Designing a nanobody against a bacterial DUF309 protein

The site on this bacterial DUF309 domain-containing protein posed a problem of mixed chemistry. Its largely helical surface set tryptophans and aliphatic side chains among acidic and basic ones, so a binder had to cover nonpolar patches without stranding charges away from water.

Target sequence: MREDTEHLEVAYREGLRLFNAGHYWHAHEQWEYCWLRVEGEAATFYKAIIQTAAALVKWQQGNRRGLALNWAKSRQRLLSLPRHYQGLDLVKLRQAMDALDDGASEAPPVLMVVQ

Starting nanobody: QVQLVESGGGLVQAGGSLRLSCAASGRTDRLLAMGWFRQAQGKEREFVATIGVITDFEYYTNSVKGRFTISRDDATNTVYLQMNSLKPEDTAIYYCAALAAGKDPNIYRPESYNYWGQGTQVTVSS

In silico complex, binder last:
Amino acid sequence: MREDTEHLEVAYREGLRLFNAGHYWHAHEQWEYCWLRVEGEAATFYKAIIQTAAALVKWQQGNRRGLALNWAKSRQRLLSLPRHYQGLDLVKLRQAMDALDDGASEAPPVLMVVQ
Amino acid sequence: QVQLVESGGGLVQAGGSLRLSCAASGRTDRLLAMGWFRQAQGKEREFVATIGVITDFEYYTNSVKGRFTISRDDATNTVYLQMNSLKPEDTAIYYCAALAAGKDPNIYRPESYNYWGQGTQVTVSS
């Protein structure tokens, strides 16, 4: 039987894998599982990456307004967190998403966890 | 811990429109989804529509797609159901519901929802 902590880590990592594969809708489902089970700063973090994934779903649909609205919410939450959180560089994430939102880039972010 | 207050039900002729509202208050910072279920006389409560509070993703049962629109106002924690092209088979008590927690949250199942409004009657006459 798996412990709740193991299930959280599995869902977090599966969300990262799905996100990096461009499966943003499915990534957000994994992270909503996590969000329901955490509090405080962790809850802010999961809400932010869920909203990043939602922005990218809108981007894949060609919905640039949906991208901008969801990213704006996520961006504010990411600013309230330390630069490095749960192995991610949140400054690099914000930079990649800002470039995508501004139209300066067509490359979505890749989330790399530092071991 | 979360209170849901519904409004907007009533009597309308077939082909008409109604807009339901549901305001959430209390500890709303952990809500994942808010939506609507309905129960016609003699039937089980069934899913109508739900909106993801974090994502604003919209989900509909097939029979209402293209006729009903769910929306959310983040500032007021209020969810709306715009019901257009109403049919007599839409007659039911409509319940607002909110999902905050659960081992296996399924937005389509009423058992996954933690909080419920008291319901508002929608009657569509032919």

Residues are numbered sequentially along each chain, not by an antibody scheme. However plausible, all structures and binding effects here were computed rather than measured. Each round was compared with the parent, the best design up to that point, and substitutions always refer to the binder.

1. Looking at A100N in CDR3, the predicted binding verdict was neutral. Alanine and asparagine alike only grazed target L36. Binder Y59 lost its contact with target W25, and binder G102 its backbone hydrogen bond to target R37, at no evident cost. The parent was retained.

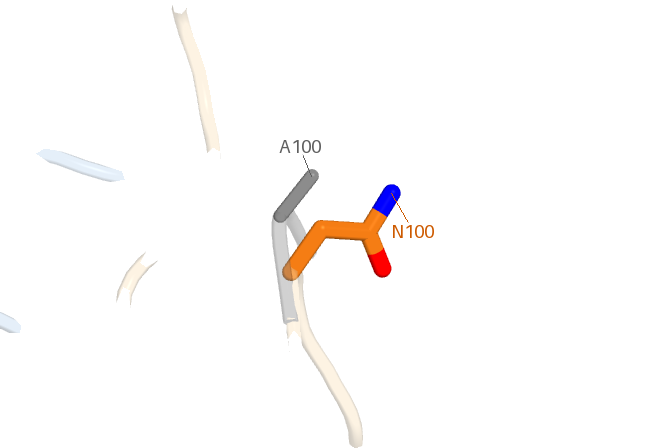
A100N, with the old side chain gray and the new one orange; target residues, blue in other close-ups, are too distant to appear. The close-ups each come from a single predicted structure, whose polar contacts are dashed; the text goes by what most predictions agree on, which may be fewer bonds.

2. The R30D and F57N variant, modelled with the target, was seemingly a far weaker binder and was dropped. In CDR1, R30 had hydrogen-bonded to the backbone of target W35 and V38, while F57 in CDR2 had covered target W25, H28, A54 and V57. The variant could not be placed reliably, and either substitution might have been responsible.

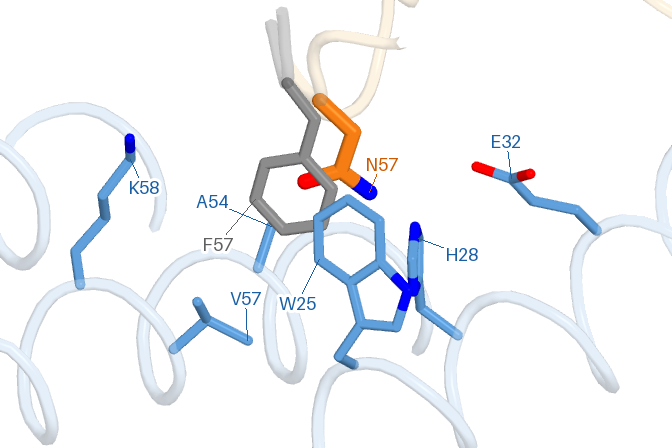
F57N beside target W25, H28, E32, A54, V57 and K58.

3. Owing to L32Y in CDR1, the predicted complex strengthened. Tyrosine kept leucine's packing against target E32, W35 and L36 and added a hydrogen bond to that glutamate. Its flat ring plausibly suited this patch better. Among other shifts, binder A101 reached target W35, and the backbone bond from binder G102 moved from target R37 to L36. L32Y was carried forward.

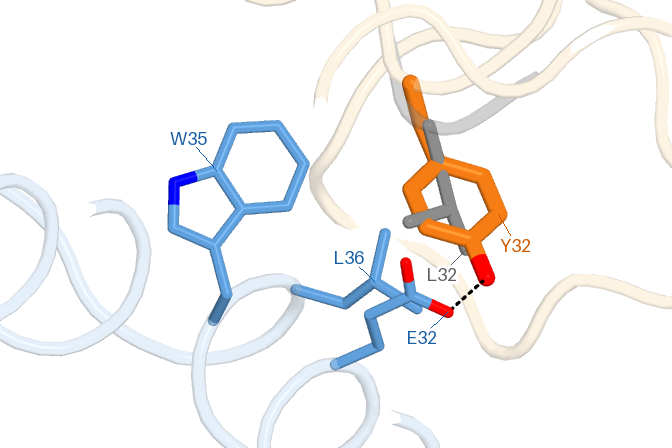
L32Y beside target E32, W35 and L36.

4. For F57S with G102M in CDR3, the computed verdict was unfavorable. Serine only brushed target W25, giving up the ring's broad contact, and M102 lacked glycine's backbone bond to target L36. A new salt bridge from binder K103 to target D4 apparently did not compensate. Neither substitution was kept.

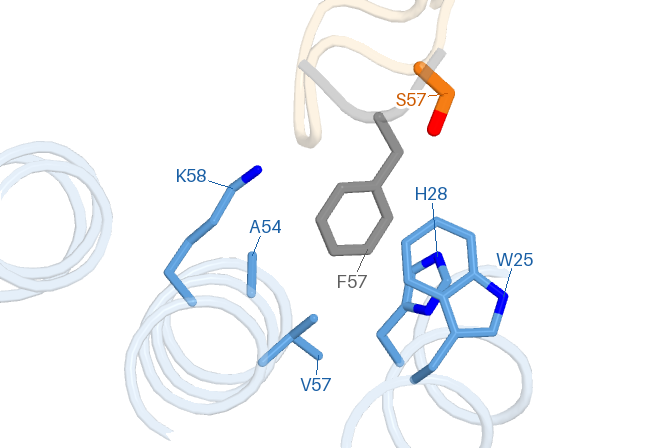
F57S beside target W25, H28, A54, V57 and K58.

5. Modelled in the complex, the Y59F variant seemed no different as a binder. Either ring at this CDR2 position rested on target W25, suggesting that the hydroxyl was dispensable. Binder F57 gained contact with target K58, while binder G102 lost its bond to target L36. The parent kept Y59.

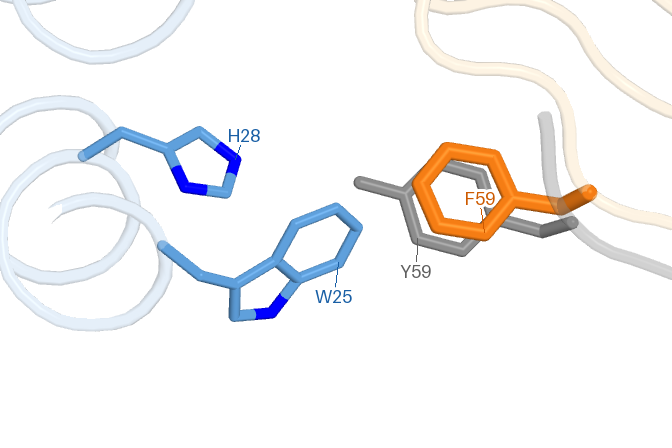
Y59F beside target W25 and H28.

6. With T55L in CDR2 and P105Q in CDR3, the predicted complex weakened greatly. Threonine had rested against target A54 and proline against target L36. No dependable binding arrangement emerged, so the two effects could not be separated, and both substitutions were discarded.

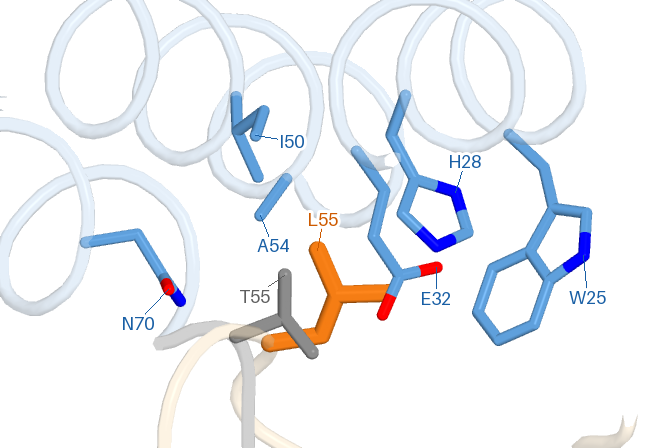
T55L among target W25, H28, E32, I50, A54 and N70.

7. Looking at T55M alone, the predicted verdict was strongly unfavorable. Again the nanobody had no reliable placement, this time after a single substitution. The space beside target A54 may have required threonine's compact, branched shape, and T55 stayed.

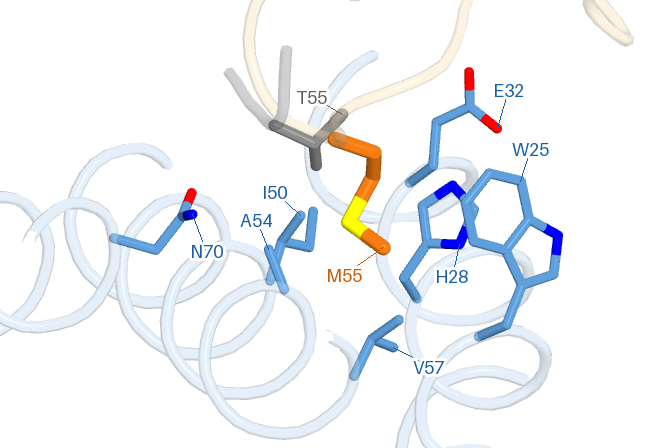
T55M among target residues including H28, I50, A54 and N70.

8. The G52K variant, modelled with the target, was seemingly a stronger binder. Glycine at this CDR2 position had made no lasting contact, whereas lysine lay against target E32 and formed a salt bridge with it. Pairing that acidic group probably explained the gain. Binder R30 also settled onto target W35, although binder G102 lost its bond to target L36. This variant became the parent.

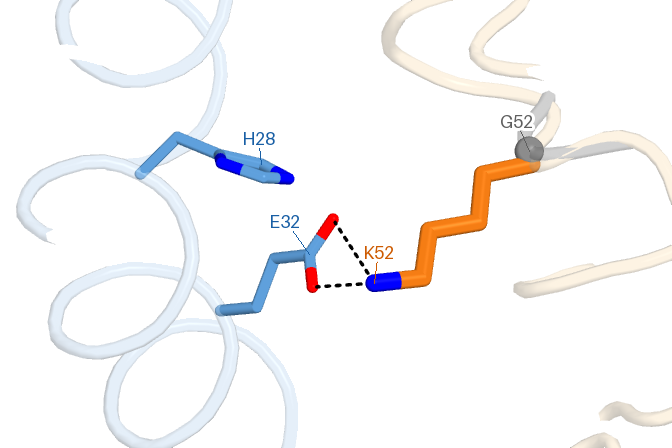
G52K beside target H28 and E32.

9. Owing to F57M and Y59F together, the modelled complex weakened. Methionine still met target W25, H28 and A54 but no longer reached V57 or K58, while binder F59 stayed on target W25. The salt bridge from binder D104 to target R37 also disappeared. Reduced coverage at position 57 was a likely, though unisolated, cause. The parent stood.

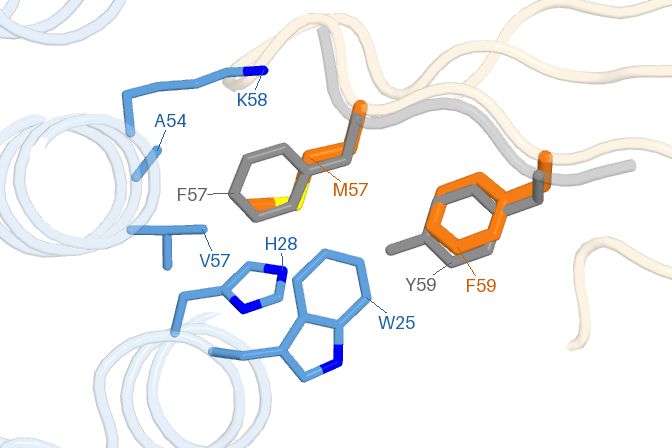
F57M and Y59F beside target W25, H28, A54, V57 and K58.

10. For Y32W, the predicted binding verdict was unfavorable. Tryptophan touched the same target residues, E32, W35 and L36, without tyrosine's hydrogen bond. Its larger double ring may have fitted less comfortably, although the contacts did not establish this. It was not adopted.

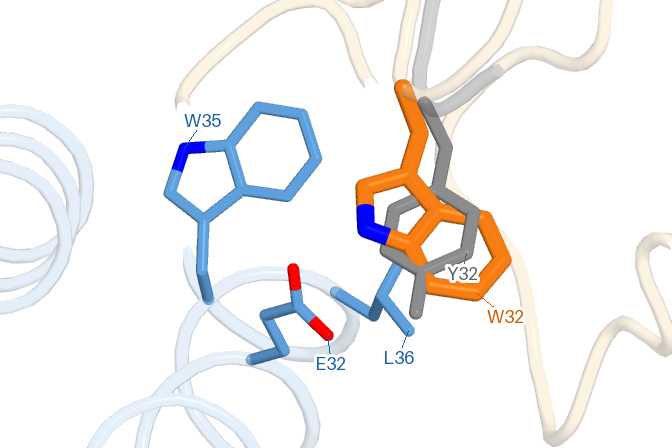
Y32W beside target E32, W35 and L36.

11. In the modelled complex, the F57L variant appeared to bind more weakly. Leucine preserved most of the ring's contacts but missed target K58. Binder R30 loosened from target W35 and V38, and binder I54 from target I50. New hydrogen bonds to target H28 and N70 apparently did not make up the difference. Hydrophobicity alone seemed insufficient, and F57 remained.

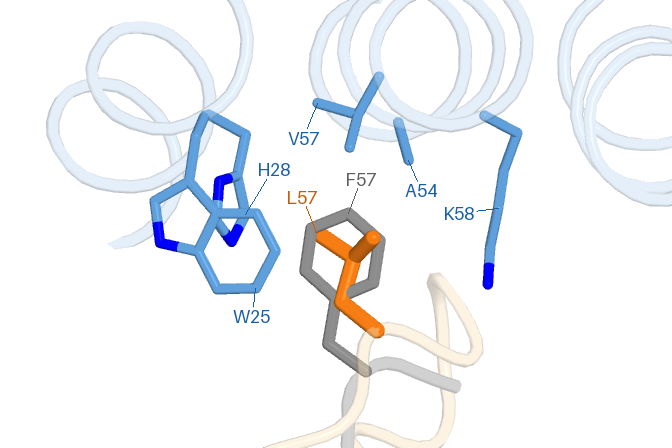
F57L beside target W25, H28, A54, V57 and K58.

12. With Y59N and the CDR3 substitution D104Q, the predicted complex weakened. Asparagine gave up the ring's contact with target W25, and neutral glutamine could not replace aspartate's salt bridge to target R37. Either loss could have mattered, and the pair was set aside.

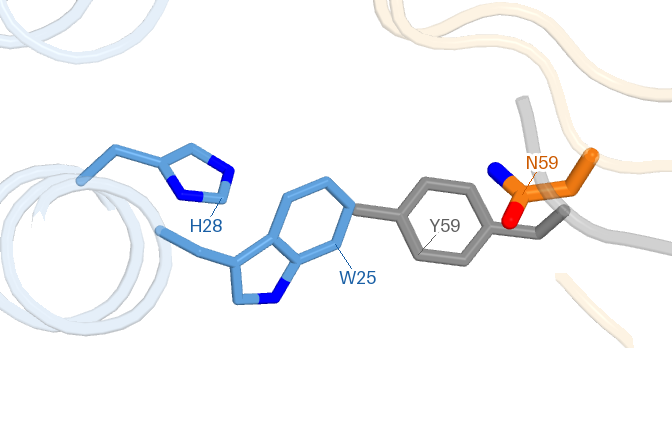
Y59N beside target W25 and H28.

13. Looking at T55N, the computed verdict was strongly unfavorable. Whereas threonine had sat against target A54, this variant had no trustworthy placement. A modest polar side chain thus fared like the long, nonpolar methionine, suggesting that shape mattered more than polarity. T55 was retained.

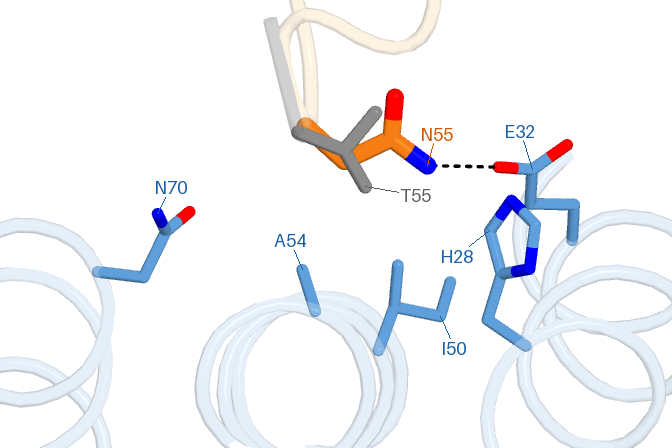
T55N among target H28, E32, I50, A54 and N70.

14. The D104Y and P105V variant, modelled with the target, was seemingly a weaker binder. Valine preserved proline's contact with target L36, but tyrosine lost the salt bridge to target R37 and found no steady partner. The missing charge was a plausible cause, as was a less constrained loop. Neither substitution advanced.

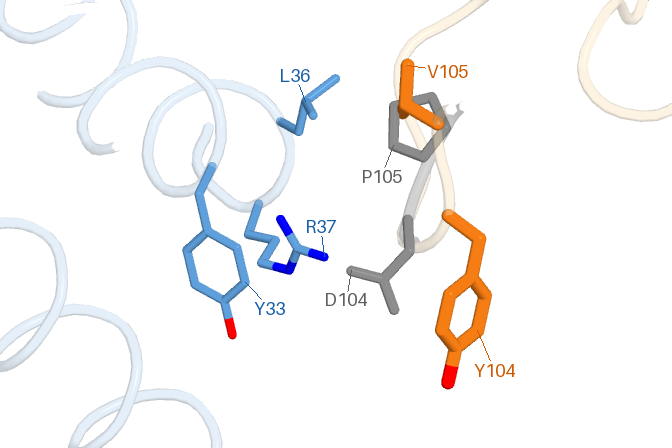
D104Y and P105V beside target Y33, L36 and R37.

15. Owing to D29R in CDR1 together with P105N, the predicted complex weakened sharply. Aspartate had only skimmed target W35 and K47, arginine skimmed just K47, and asparagine still met target L36. Binder R30 lost its packing against target W35, and binder D104 its bridge to target R37. Milder setbacks had shown those losses too, so the contacts left the severity unexplained. The parent was unchanged.

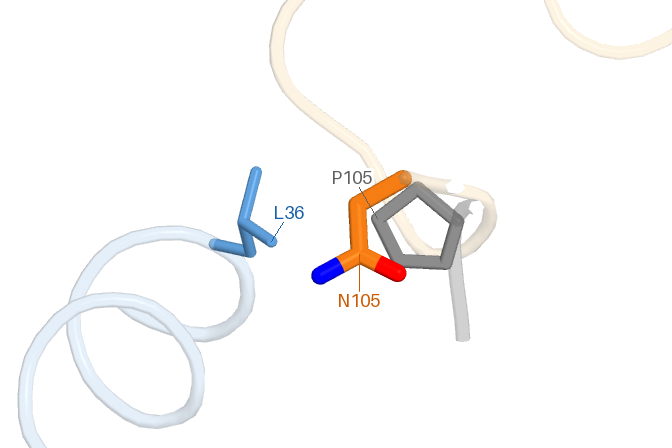
P105N beside target L36.

16. For Y59F, now on the parent containing K52, the predicted verdict was favorable. Phenylalanine lay against target W25 as tyrosine had, so the contacts offered no explanation. The contrast with round 5 suggested that the effect depended on the surrounding sequence. F59 was carried forward.

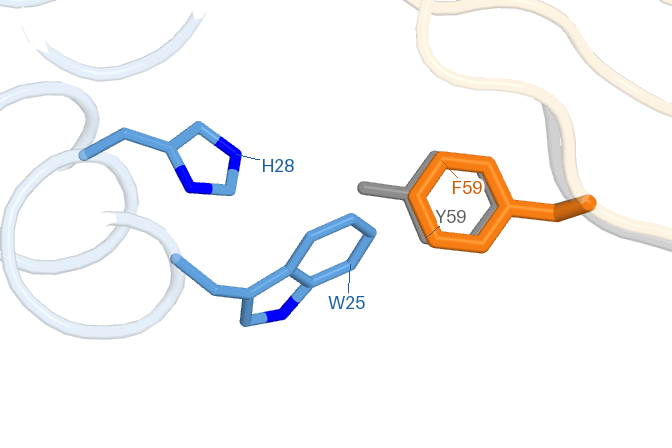
Y59F beside target W25 and H28.

17. The F57I variant, as modelled, seemed a far weaker binder and was dropped. Isoleucine held target W25 and H28 but lost A54, V57 and K58. Binder T55 and F59 also lost their packing, as did R30, suggesting that the ring had helped to seat the wider interface.

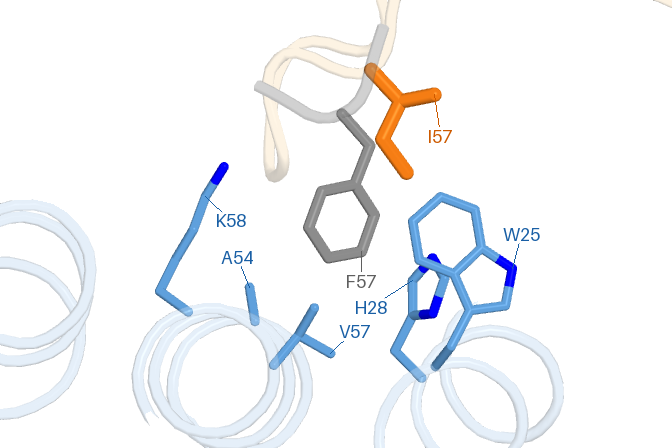
F57I beside target W25, H28, A54, V57 and K58.

18. Owing to Y32F and G102L together, the predicted complex strengthened, and both were kept. Phenylalanine maintained the packing against target E32, W35 and L36 without tyrosine's hydrogen bond, which was perhaps unnecessary with binder K52 pairing the glutamate. Leucine, like glycine, scarcely reached target L36. The contacts did not explain the gain, and neither substitution could be credited alone.

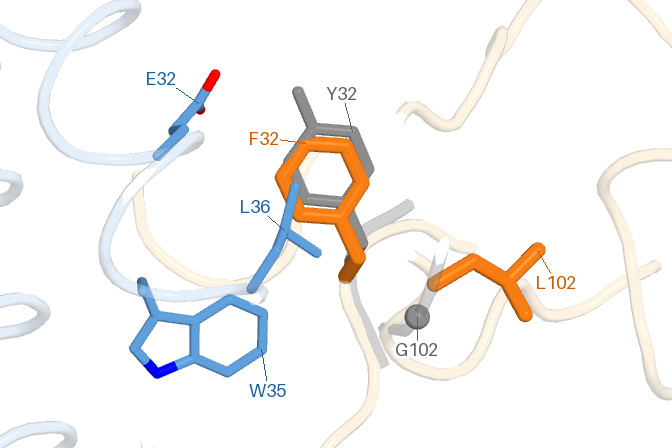
Y32F and G102L beside target E32, W35 and L36.

The best design carried L32F, G52K, Y59F and G102L relative to the start. It was predicted to bind far better than the starting nanobody, with a confidently modelled interface.

Final nanobody: QVQLVESGGGLVQAGGSLRLSCAASGRTDRLFAMGWFRQAQGKEREFVATIKVITDFEFYTNSVKGRFTISRDDATNTVYLQMNSLKPEDTAIYYCAALAALKDPNIYRPESYNYWGQGTQVTVSS

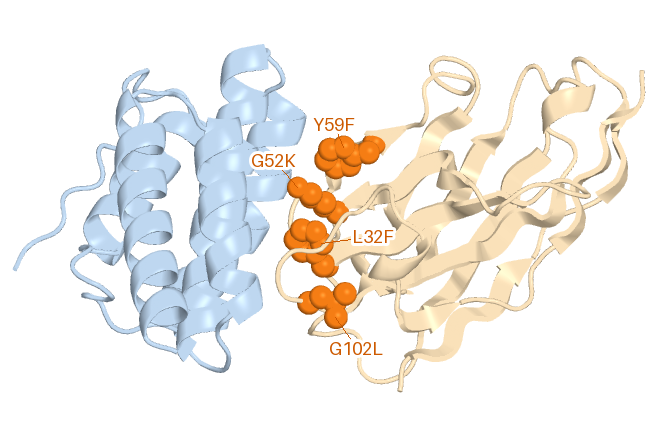
The final complex, with the target pale blue, the binder pale orange and side chains that differ from the start as orange spheres.

The predictions favored an interface built on aromatic packing and paired charges. In the binder, that meant phenylalanine at 57 spanning target W25, H28, A54, V57 and K58, another at 59 against target W25, and a six-membered ring at 32 against target E32, W35 and L36. They also favored compact threonine at 55 beside target A54 and lysine at 52 opposite target E32.

Binder R30, D104 and P105 seemed worth preserving for their respective contacts with target W35, R37 and L36, although none was substituted alone. Binder I54, against target W35, K47, I50 and Q51, and the salt bridges from binder D56 and K103 to target K73 and D4 belonged to the final interface but went untested. The predictions argued against nonaromatic residues at binder position 57, larger side chains at 55, tryptophan at 32 and, more tentatively, removing the charge at 104 or the proline at 105.